# Side-chain replacements in a minibinder against a JAB domain protein

The target was a JAB domain-containing protein from Pseudomonadota, possibly a single domain of the full protein. Its site combined a helical face with neighbouring strands and loops, offering both nonpolar side chains and exposed backbone groups.

Target sequence: MASPLTRLLGWLFGPPPRLRCRRSIWADGVRQLERRTRGGRQESGAYLLGTELPDGGRRILEFVYYDDIDPRALETGEVTIRQTALPRLWEHCRMRGYGVVADVHVHPGSCRQSPSDMASPVMPRAGHIAMILPDFATGAPEPGAIGIYEFLGGGRWADHSAAGRRFVKLEDGA

Starting sequence of the 79-residue binder: MESTTKRLRGSAEHKLPDGRRVTVEFAVEVDLPNAPDATIASVYVAPTPDGKSYMVYLTLKNKGKNSLAQLEVPRRRRR

Here is the predicted structure of the unmutated complex.
Amino acid sequence: MASPLTRLLGWLFGPPPRLRCRRSIWADGVRQLERRTRGGRQESGAYLLGTELPDGGRRILEFVYYDDIDPRALETGEVTIRQTALPRLWEHCRMRGYGVVADVHVHPGSCRQSPSDMASPVMPRAGHIAMILPDFATGAPEPGAIGIYEFLGGGRWADHSAAGRRFVKLEDGA
Amino acid sequence: MESTTKRLRGSAEHKLPDGRRVTVEFAVEVDLPNAPDATIASVYVAPTPDGKSYMVYLTLKNKGKNSLAQLEVPRRRRR
């Protein structure tokens, strides 16, 4: 039996999710990321576009894959987006009224950040969220089975992977 | 260890649908631990859907690497 105090403390210690995404959008995005590894020949990734929410969270509405923005992005074994390709990303943002709310990429094995990942935030401002899918994104991974990292500034990151679905909520329906 | 925050400033012209041009000024702080000399490589401006602000999208460059920044700039009220 939960006491009134226990419920209040749960509310106080259960902040709203930092990211929200419809389950169908997440599933389709992860499936695309797996396909774009070309059977494990390359690591794929995407900018995650969407909007900010009144509660301070963000909603993921679209995956924009790195190799759709820059066809050569994945050829070097490290994701490299050329400056001349980035206007395509901003046109996506303009057309839909979106901003970049997170990024995601794939690792061959574990979903731990590498030193290179930590050194090169896609958005170099505190609060940026980077996610990493393990095992070339096989098995339709979801929050709880992926790396979730928050840039804090100064080269520092917080690891939110254990929070899983409490940090990145997958929403059913609408 | 050391502060890597950099304040980047700039402006960009934006052409309104009626043909008028406005200058959108912006300033953003970024934290680039391996890129203290980062500069703005490109600026892209679009009005927000509600028309009350401009979104300013930035590509940042330092020694061949690109990072992104974005910010919302409220439209100036006229007198």

All structures and changes in binding were computed, not measured in the laboratory.

Initially, the binder's third and fourth strands lay against the target helix bearing Leu86, Trp90 and Arg94, while its second and fifth strands met the target loop from Val122 to Arg125. Each variant was made from, and compared with, the best design so far, called the baseline.

## 1. p.Lys61Leu/p.Gln70Gly

Given p.Lys61Leu/p.Gln70Gly, the variant was expected to fall far short of the baseline in binding. It could not be placed reliably on the target. Binder Lys61 had made no steady contact, whereas Gln70 had rested against target Gly99, Val100 and Met123 and hydrogen-bonded to the Val100 backbone. Glycine removed that side chain and may have loosened the fifth strand, although the effects of the two replacements could not be separated.

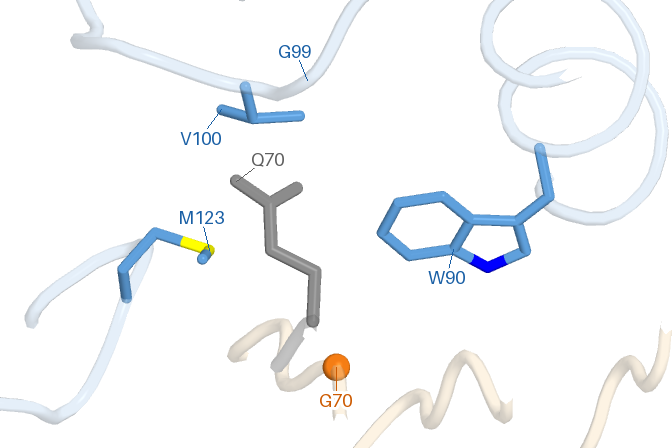
The p.Gln70Gly site, with the old side chain in gray, the new residue in orange, and target Trp90, Gly99, Val100 and Met123 in blue. Only one of the repeated predictions is pictured each time, with dashes for its possible hydrogen bonds; the discussion ignores those that don't recur across predictions.

## 2. p.Tyr57Pro

In the p.Tyr57Pro variant, the predicted interaction was greatly weakened. Tyr57, on the binder's fourth strand, had contacted target Trp90 and Cys93 and hydrogen-bonded to the Tyr98 backbone. With proline, no dependable binding arrangement emerged. Lacking the aromatic ring, the hydroxyl and a backbone NH, proline probably compromised both the contacts and the strand.

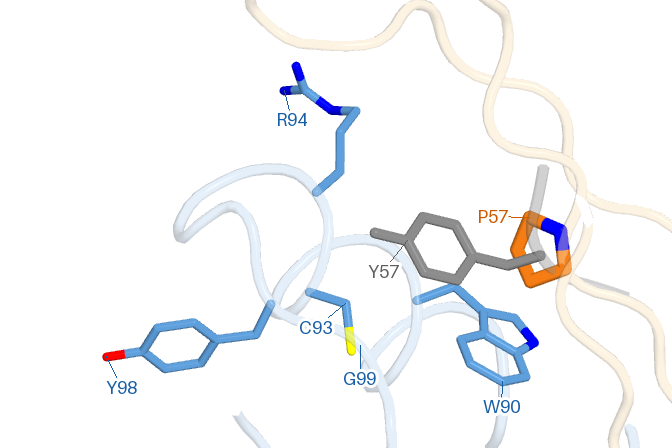
The p.Tyr57Pro site with target Trp90, Cys93 and Tyr98.

## 3. p.Leu58Phe

The p.Leu58Phe form was predicted to grip the target less tightly. Either residue at this fourth-strand position only grazed target Trp90, but binder Leu68 lost its contact with target Met123. The larger ring may have disturbed the interface indirectly.

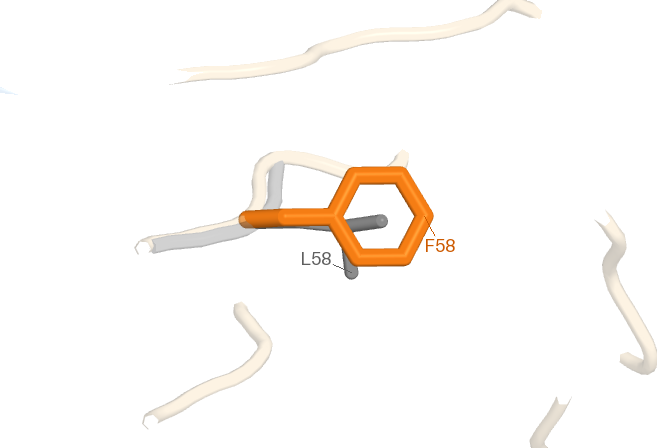
The p.Leu58Phe site, with no target residue near enough to show.

## 4. p.Ala69Thr

For modelled binding, p.Ala69Thr was essentially inconsequential. On the fifth strand, alanine had brushed target Trp90 and Met123, and threonine brushed Met123 and Arg125. Binder Leu68 gained contact with target Val100, while binder Asn66 and Leu68 lost target Leu86, changes that may have offset each other. The starting design remained the baseline.

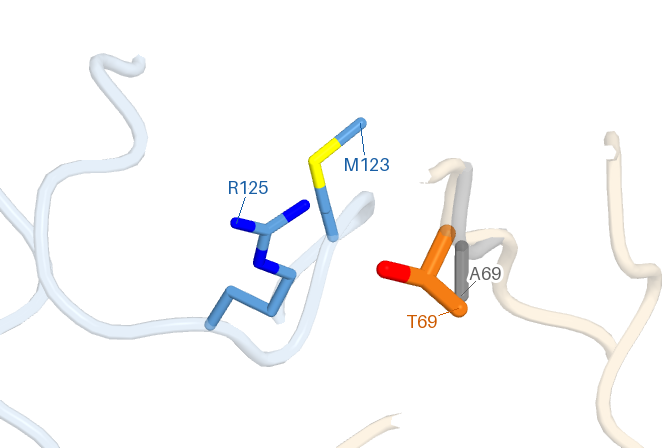
The p.Ala69Thr site with target Met123 and Arg125.

## 5. p.Ser42Asp

The replacement p.Ser42Asp was expected to improve binding and was carried forward. Serine, on the third strand, had no steady target contact. Aspartate lightly touched target Pro87, and binder Leu68 now reached target Leu89. So faint a direct contact hardly explained the gain, which may have reflected better seating against the helix.

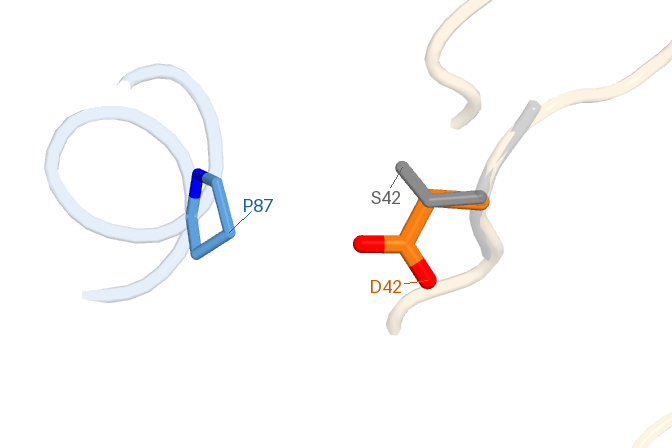
The p.Ser42Asp site with target Pro87.

## 6. p.Gln70Ile

Much weaker binding was computed for p.Gln70Ile. Isoleucine still met target Gly99 and Val100 and exchanged Met123 for Trp90, but it could not hydrogen-bond to the Val100 backbone. Binder Tyr57 also lost its bond to target Tyr98, and binder Pro49 and Leu68 parted from target Gly97 and Leu89, respectively. Nonpolar contact apparently could not substitute for the glutamine amide.

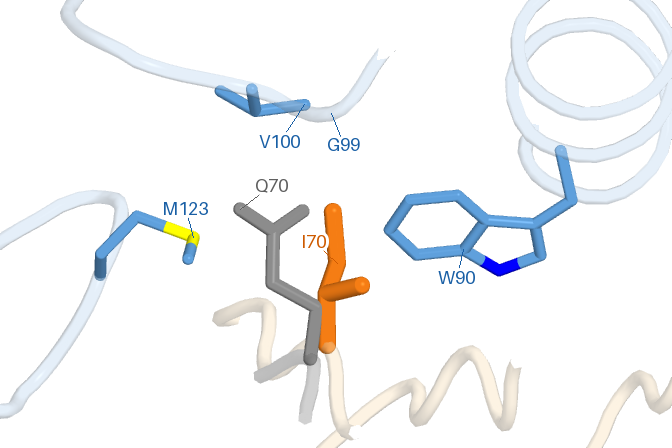
The p.Gln70Ile site with target Trp90, Gly99, Val100 and Met123.

## 7. p.Glu29Tyr

Given p.Glu29Tyr, the variant was expected to roughly equal the baseline, and it was not retained. This second-strand position hydrogen-bonded to target Arg125 through its backbone in both forms, which probably explained the tolerance. An added contact between binder Pro33 and target Gly154 brought no evident benefit.

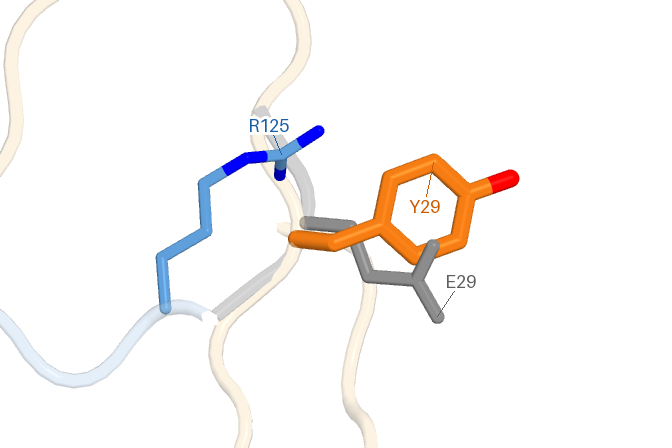
The p.Glu29Tyr site with target Arg125.

## 8. p.Lys65Arg/p.Ala69Arg

In the p.Lys65Arg/p.Ala69Arg variant, the modelled interaction was severely weakened. Binder Lys65 had hydrogen-bonded to target Ser120, whereas arginine merely skimmed Ser116 and Ser120. Further along the fifth strand, Arg69 pressed against target Arg125, bringing like charges together, and binder Leu68 lost target Leu89. Repulsion was a plausible cause, but neither replacement was tested alone.

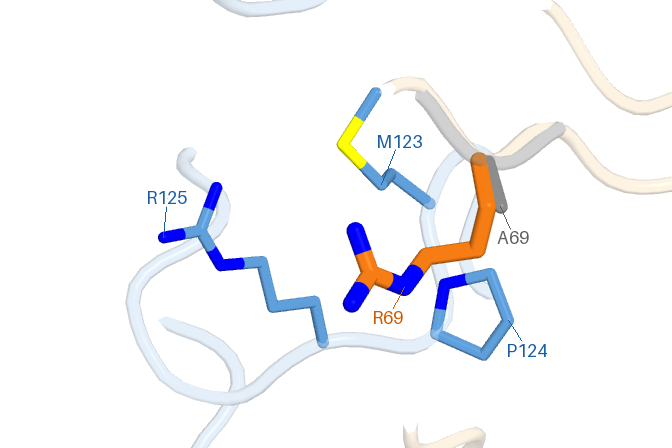
The p.Ala69Arg site with target Met123, Pro124 and Arg125.

## 9. p.Tyr44Phe

The p.Tyr44Phe form was predicted to grip about as tightly as the baseline and was not kept. The third-strand tyrosine had leaned on target Trp90, and phenylalanine met Pro87, Trp90 and Arg94. With the ring preserved, the hydroxyl appeared dispensable.

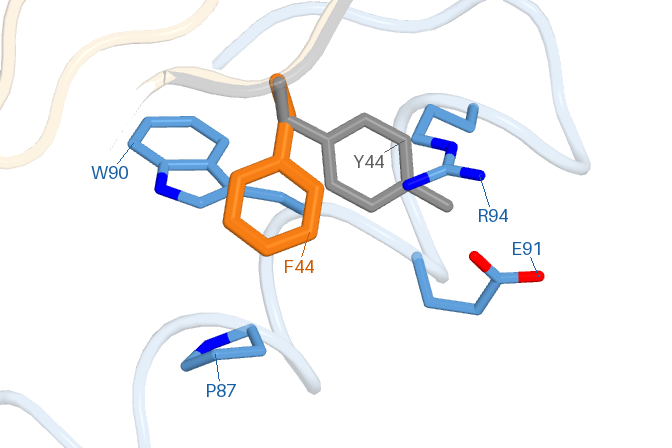
The p.Tyr44Phe site with target Pro87, Trp90, Glu91 and Arg94.

## 10. p.Thr59Pro/p.Leu68Phe

For predicted binding, p.Thr59Pro/p.Leu68Phe was very harmful. Proline stayed against target Leu86 and Trp90 but lacked threonine's hydrogen bond to Trp90. Binder Phe68 kept the backbone bond to target Val122 and most of leucine's hydrophobic neighbours, trading target Leu86 for Val100. Despite new contacts with target Ala119 and Pro121, hydrogen bonds to target Tyr98 and Ser120 disappeared. Proline may have distorted the fourth strand, phenylalanine may have crowded its pocket, or both.

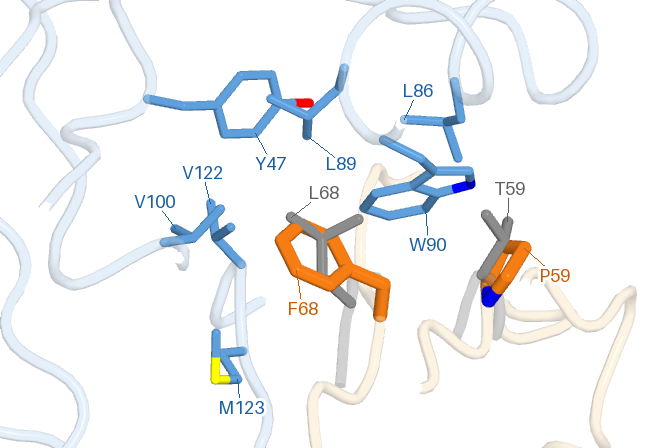
The p.Thr59Pro/p.Leu68Phe sites with target Tyr47, Leu86, Leu89, Trp90, Val100, Val122 and Met123.

## 11. p.Asp31Tyr

The replacement p.Asp31Tyr was expected to weaken binding. Tyrosine preserved the second strand's backbone pairing with target Pro124 and its contacts with Phe151 and Gly153, but lost the hydrogen bond to the Gly154 backbone. A short polar side chain seemed to suit this target loop better, even though binder Val30 gained contact with target Arg125.

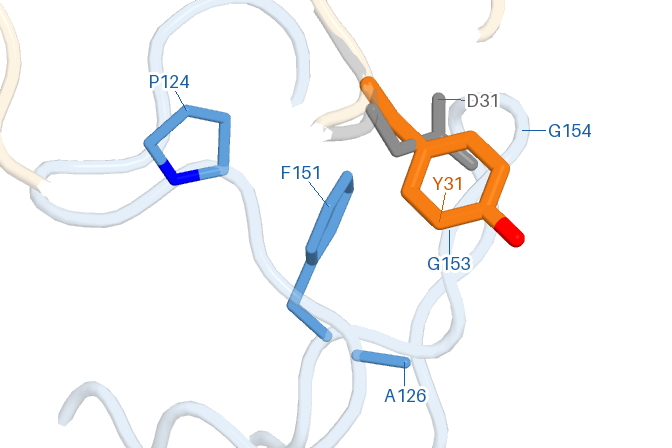
The p.Asp31Tyr site with target Pro124, Phe151, Gly153 and Gly154.

## 12. p.Ser3Phe

Tighter binding was computed for p.Ser3Phe, which joined p.Ser42Asp in the baseline. Serine, in the binder's N-terminal loop, had lacked a steady partner. Phenylalanine lay against target Ala119, Pro121, Phe151, Gly154 and Gly155. Glycine and alanine let a flat ring approach closely, while proline and phenylalanine offer nonpolar faces. Covering this patch probably outweighed the loss of the hydrogen bond from binder Lys65 to target Ser120.

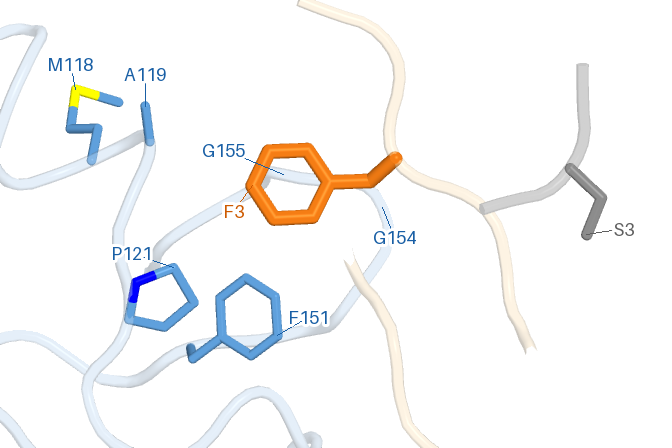
The p.Ser3Phe site, with the old binder laid onto the new pose, beside target Ala119, Pro121, Phe151, Gly154 and Gly155.

## 13. p.Asn66Gln

Given p.Asn66Gln, the variant was expected to roughly match the baseline, which stayed unchanged. The longer fifth-strand amide gave up a hydrogen bond to the target Ile81 backbone, kept Gln83 and Leu86, and reached Arg82. Binder Asp31 also lost its bond to target Gly154, suggesting that this bond alone did not explain the result of p.Asp31Tyr.

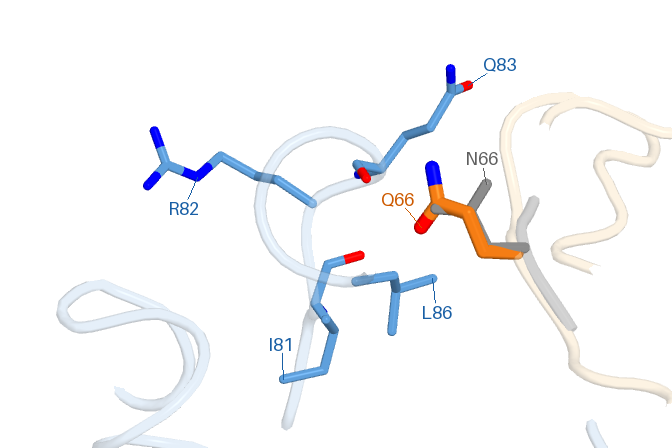
The p.Asn66Gln site with target Ile81, Arg82, Gln83 and Leu86.

## 14. p.Arg77Glu

In the p.Arg77Glu variant, the predicted interaction was essentially preserved. Neither residue made steady target contact from the binder's C-terminal tail, so the charge reversal was probably too remote to matter. It was not carried forward.

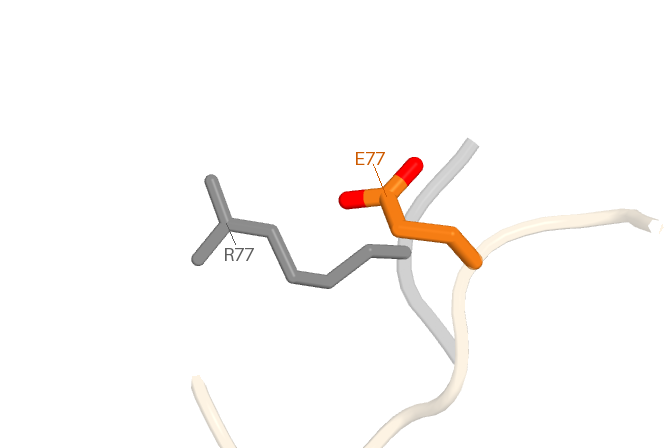
The p.Arg77Glu site, with no target residue near enough to show.

## 15. p.Leu32Met/p.Asp37Ser

The p.Leu32Met/p.Asp37Ser form was predicted to grip the target more tightly and became the baseline. Methionine, like leucine, rested against target Pro124 from the second strand, and binder loop position 37 had no steady contact in either form. The contacts did not explain the gain, and neither replacement could be credited alone.

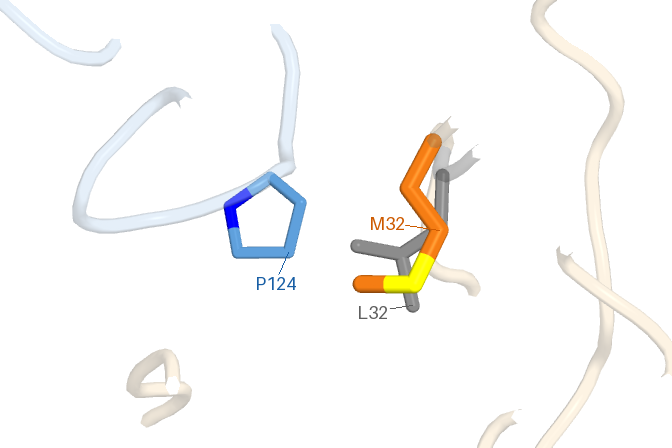
The p.Leu32Met site with target Pro124.

## 16. p.Met1Val

For modelled binding, p.Met1Val made little difference and was not retained. The binder's first residue had lain against target Ala119, which the shorter valine scarcely reached. This terminal contact seemed to contribute little.

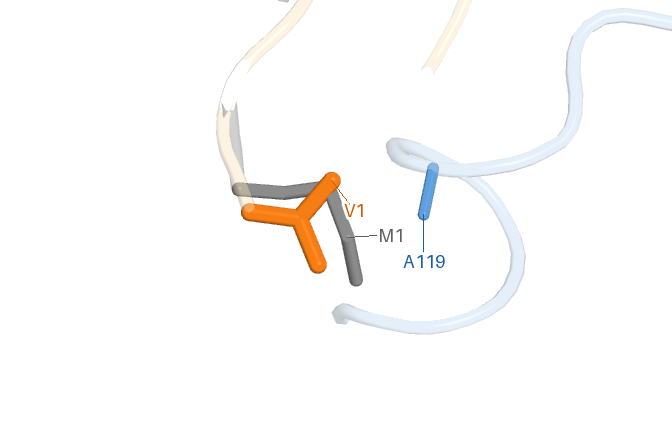
The p.Met1Val site with target Ala119.

## 17. p.Lys61Arg

The replacement p.Lys61Arg was expected to leave binding much as it was, and the baseline stood. Both side chains only grazed target Gln83 from the fourth strand, consistent with a tolerated, charge-conserving exchange at the rim.

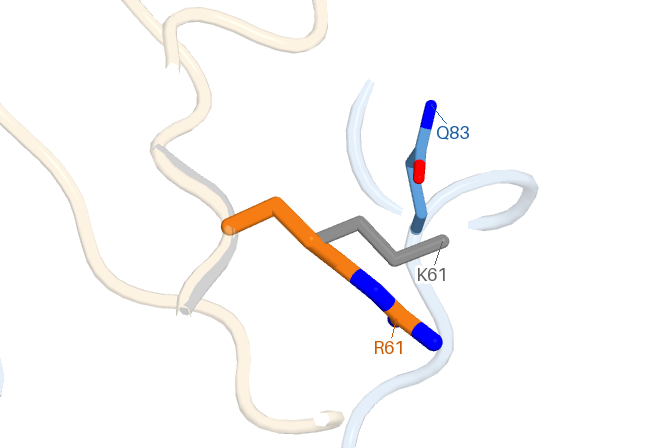
The p.Lys61Arg site with target Gln83.

## The final design and the target's preferences

The best design was variant 15, carrying p.Ser3Phe/p.Leu32Met/p.Asp37Ser/p.Ser42Asp. It was predicted to bind far better than the starting design, and its interface was modelled with confidence.

Final sequence: MEFTTKRLRGSAEHKLPDGRRVTVEFAVEVDMPNAPSATIADVYVAPTPDGKSYMVYLTLKNKGKNSLAQLEVPRRRRR

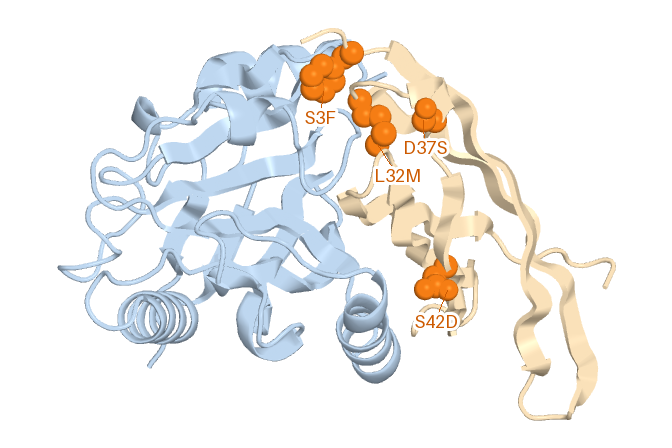
The final complex, with the target in pale blue, the binder in pale orange and side chains differing from the start as orange spheres.

The predictions favored a hydrophobic centre, with binder Leu68 among target Tyr47, Leu86, Leu89, Trp90, Val122 and Met123, and aromatic rings at binder positions 44 and 57 against target Trp90. Phenylalanine at binder position 3 extended this coverage to the patch around target Pro121 and Phe151. Binder Asp42, and Met32 together with Ser37, were also favored, for less evident reasons.

Around that centre, the favored designs kept hydrogen-bonding side chains at binder Asp31, Tyr57, Thr59 and Gln70, facing target Gly154, Tyr98, Trp90 and Val100, respectively. Either amide served at binder position 66. Backbone bonds from binder positions 29, 31 and 68 held the target loop from Val122 to Arg125.

The predictions disfavored isoleucine at binder position 70, bulky rings at 31 and 58, and proline at 57. Paired replacements also cautioned, less conclusively, against proline at 59, phenylalanine at 68, glycine at 70, and a positive charge at 69 beside target Arg125.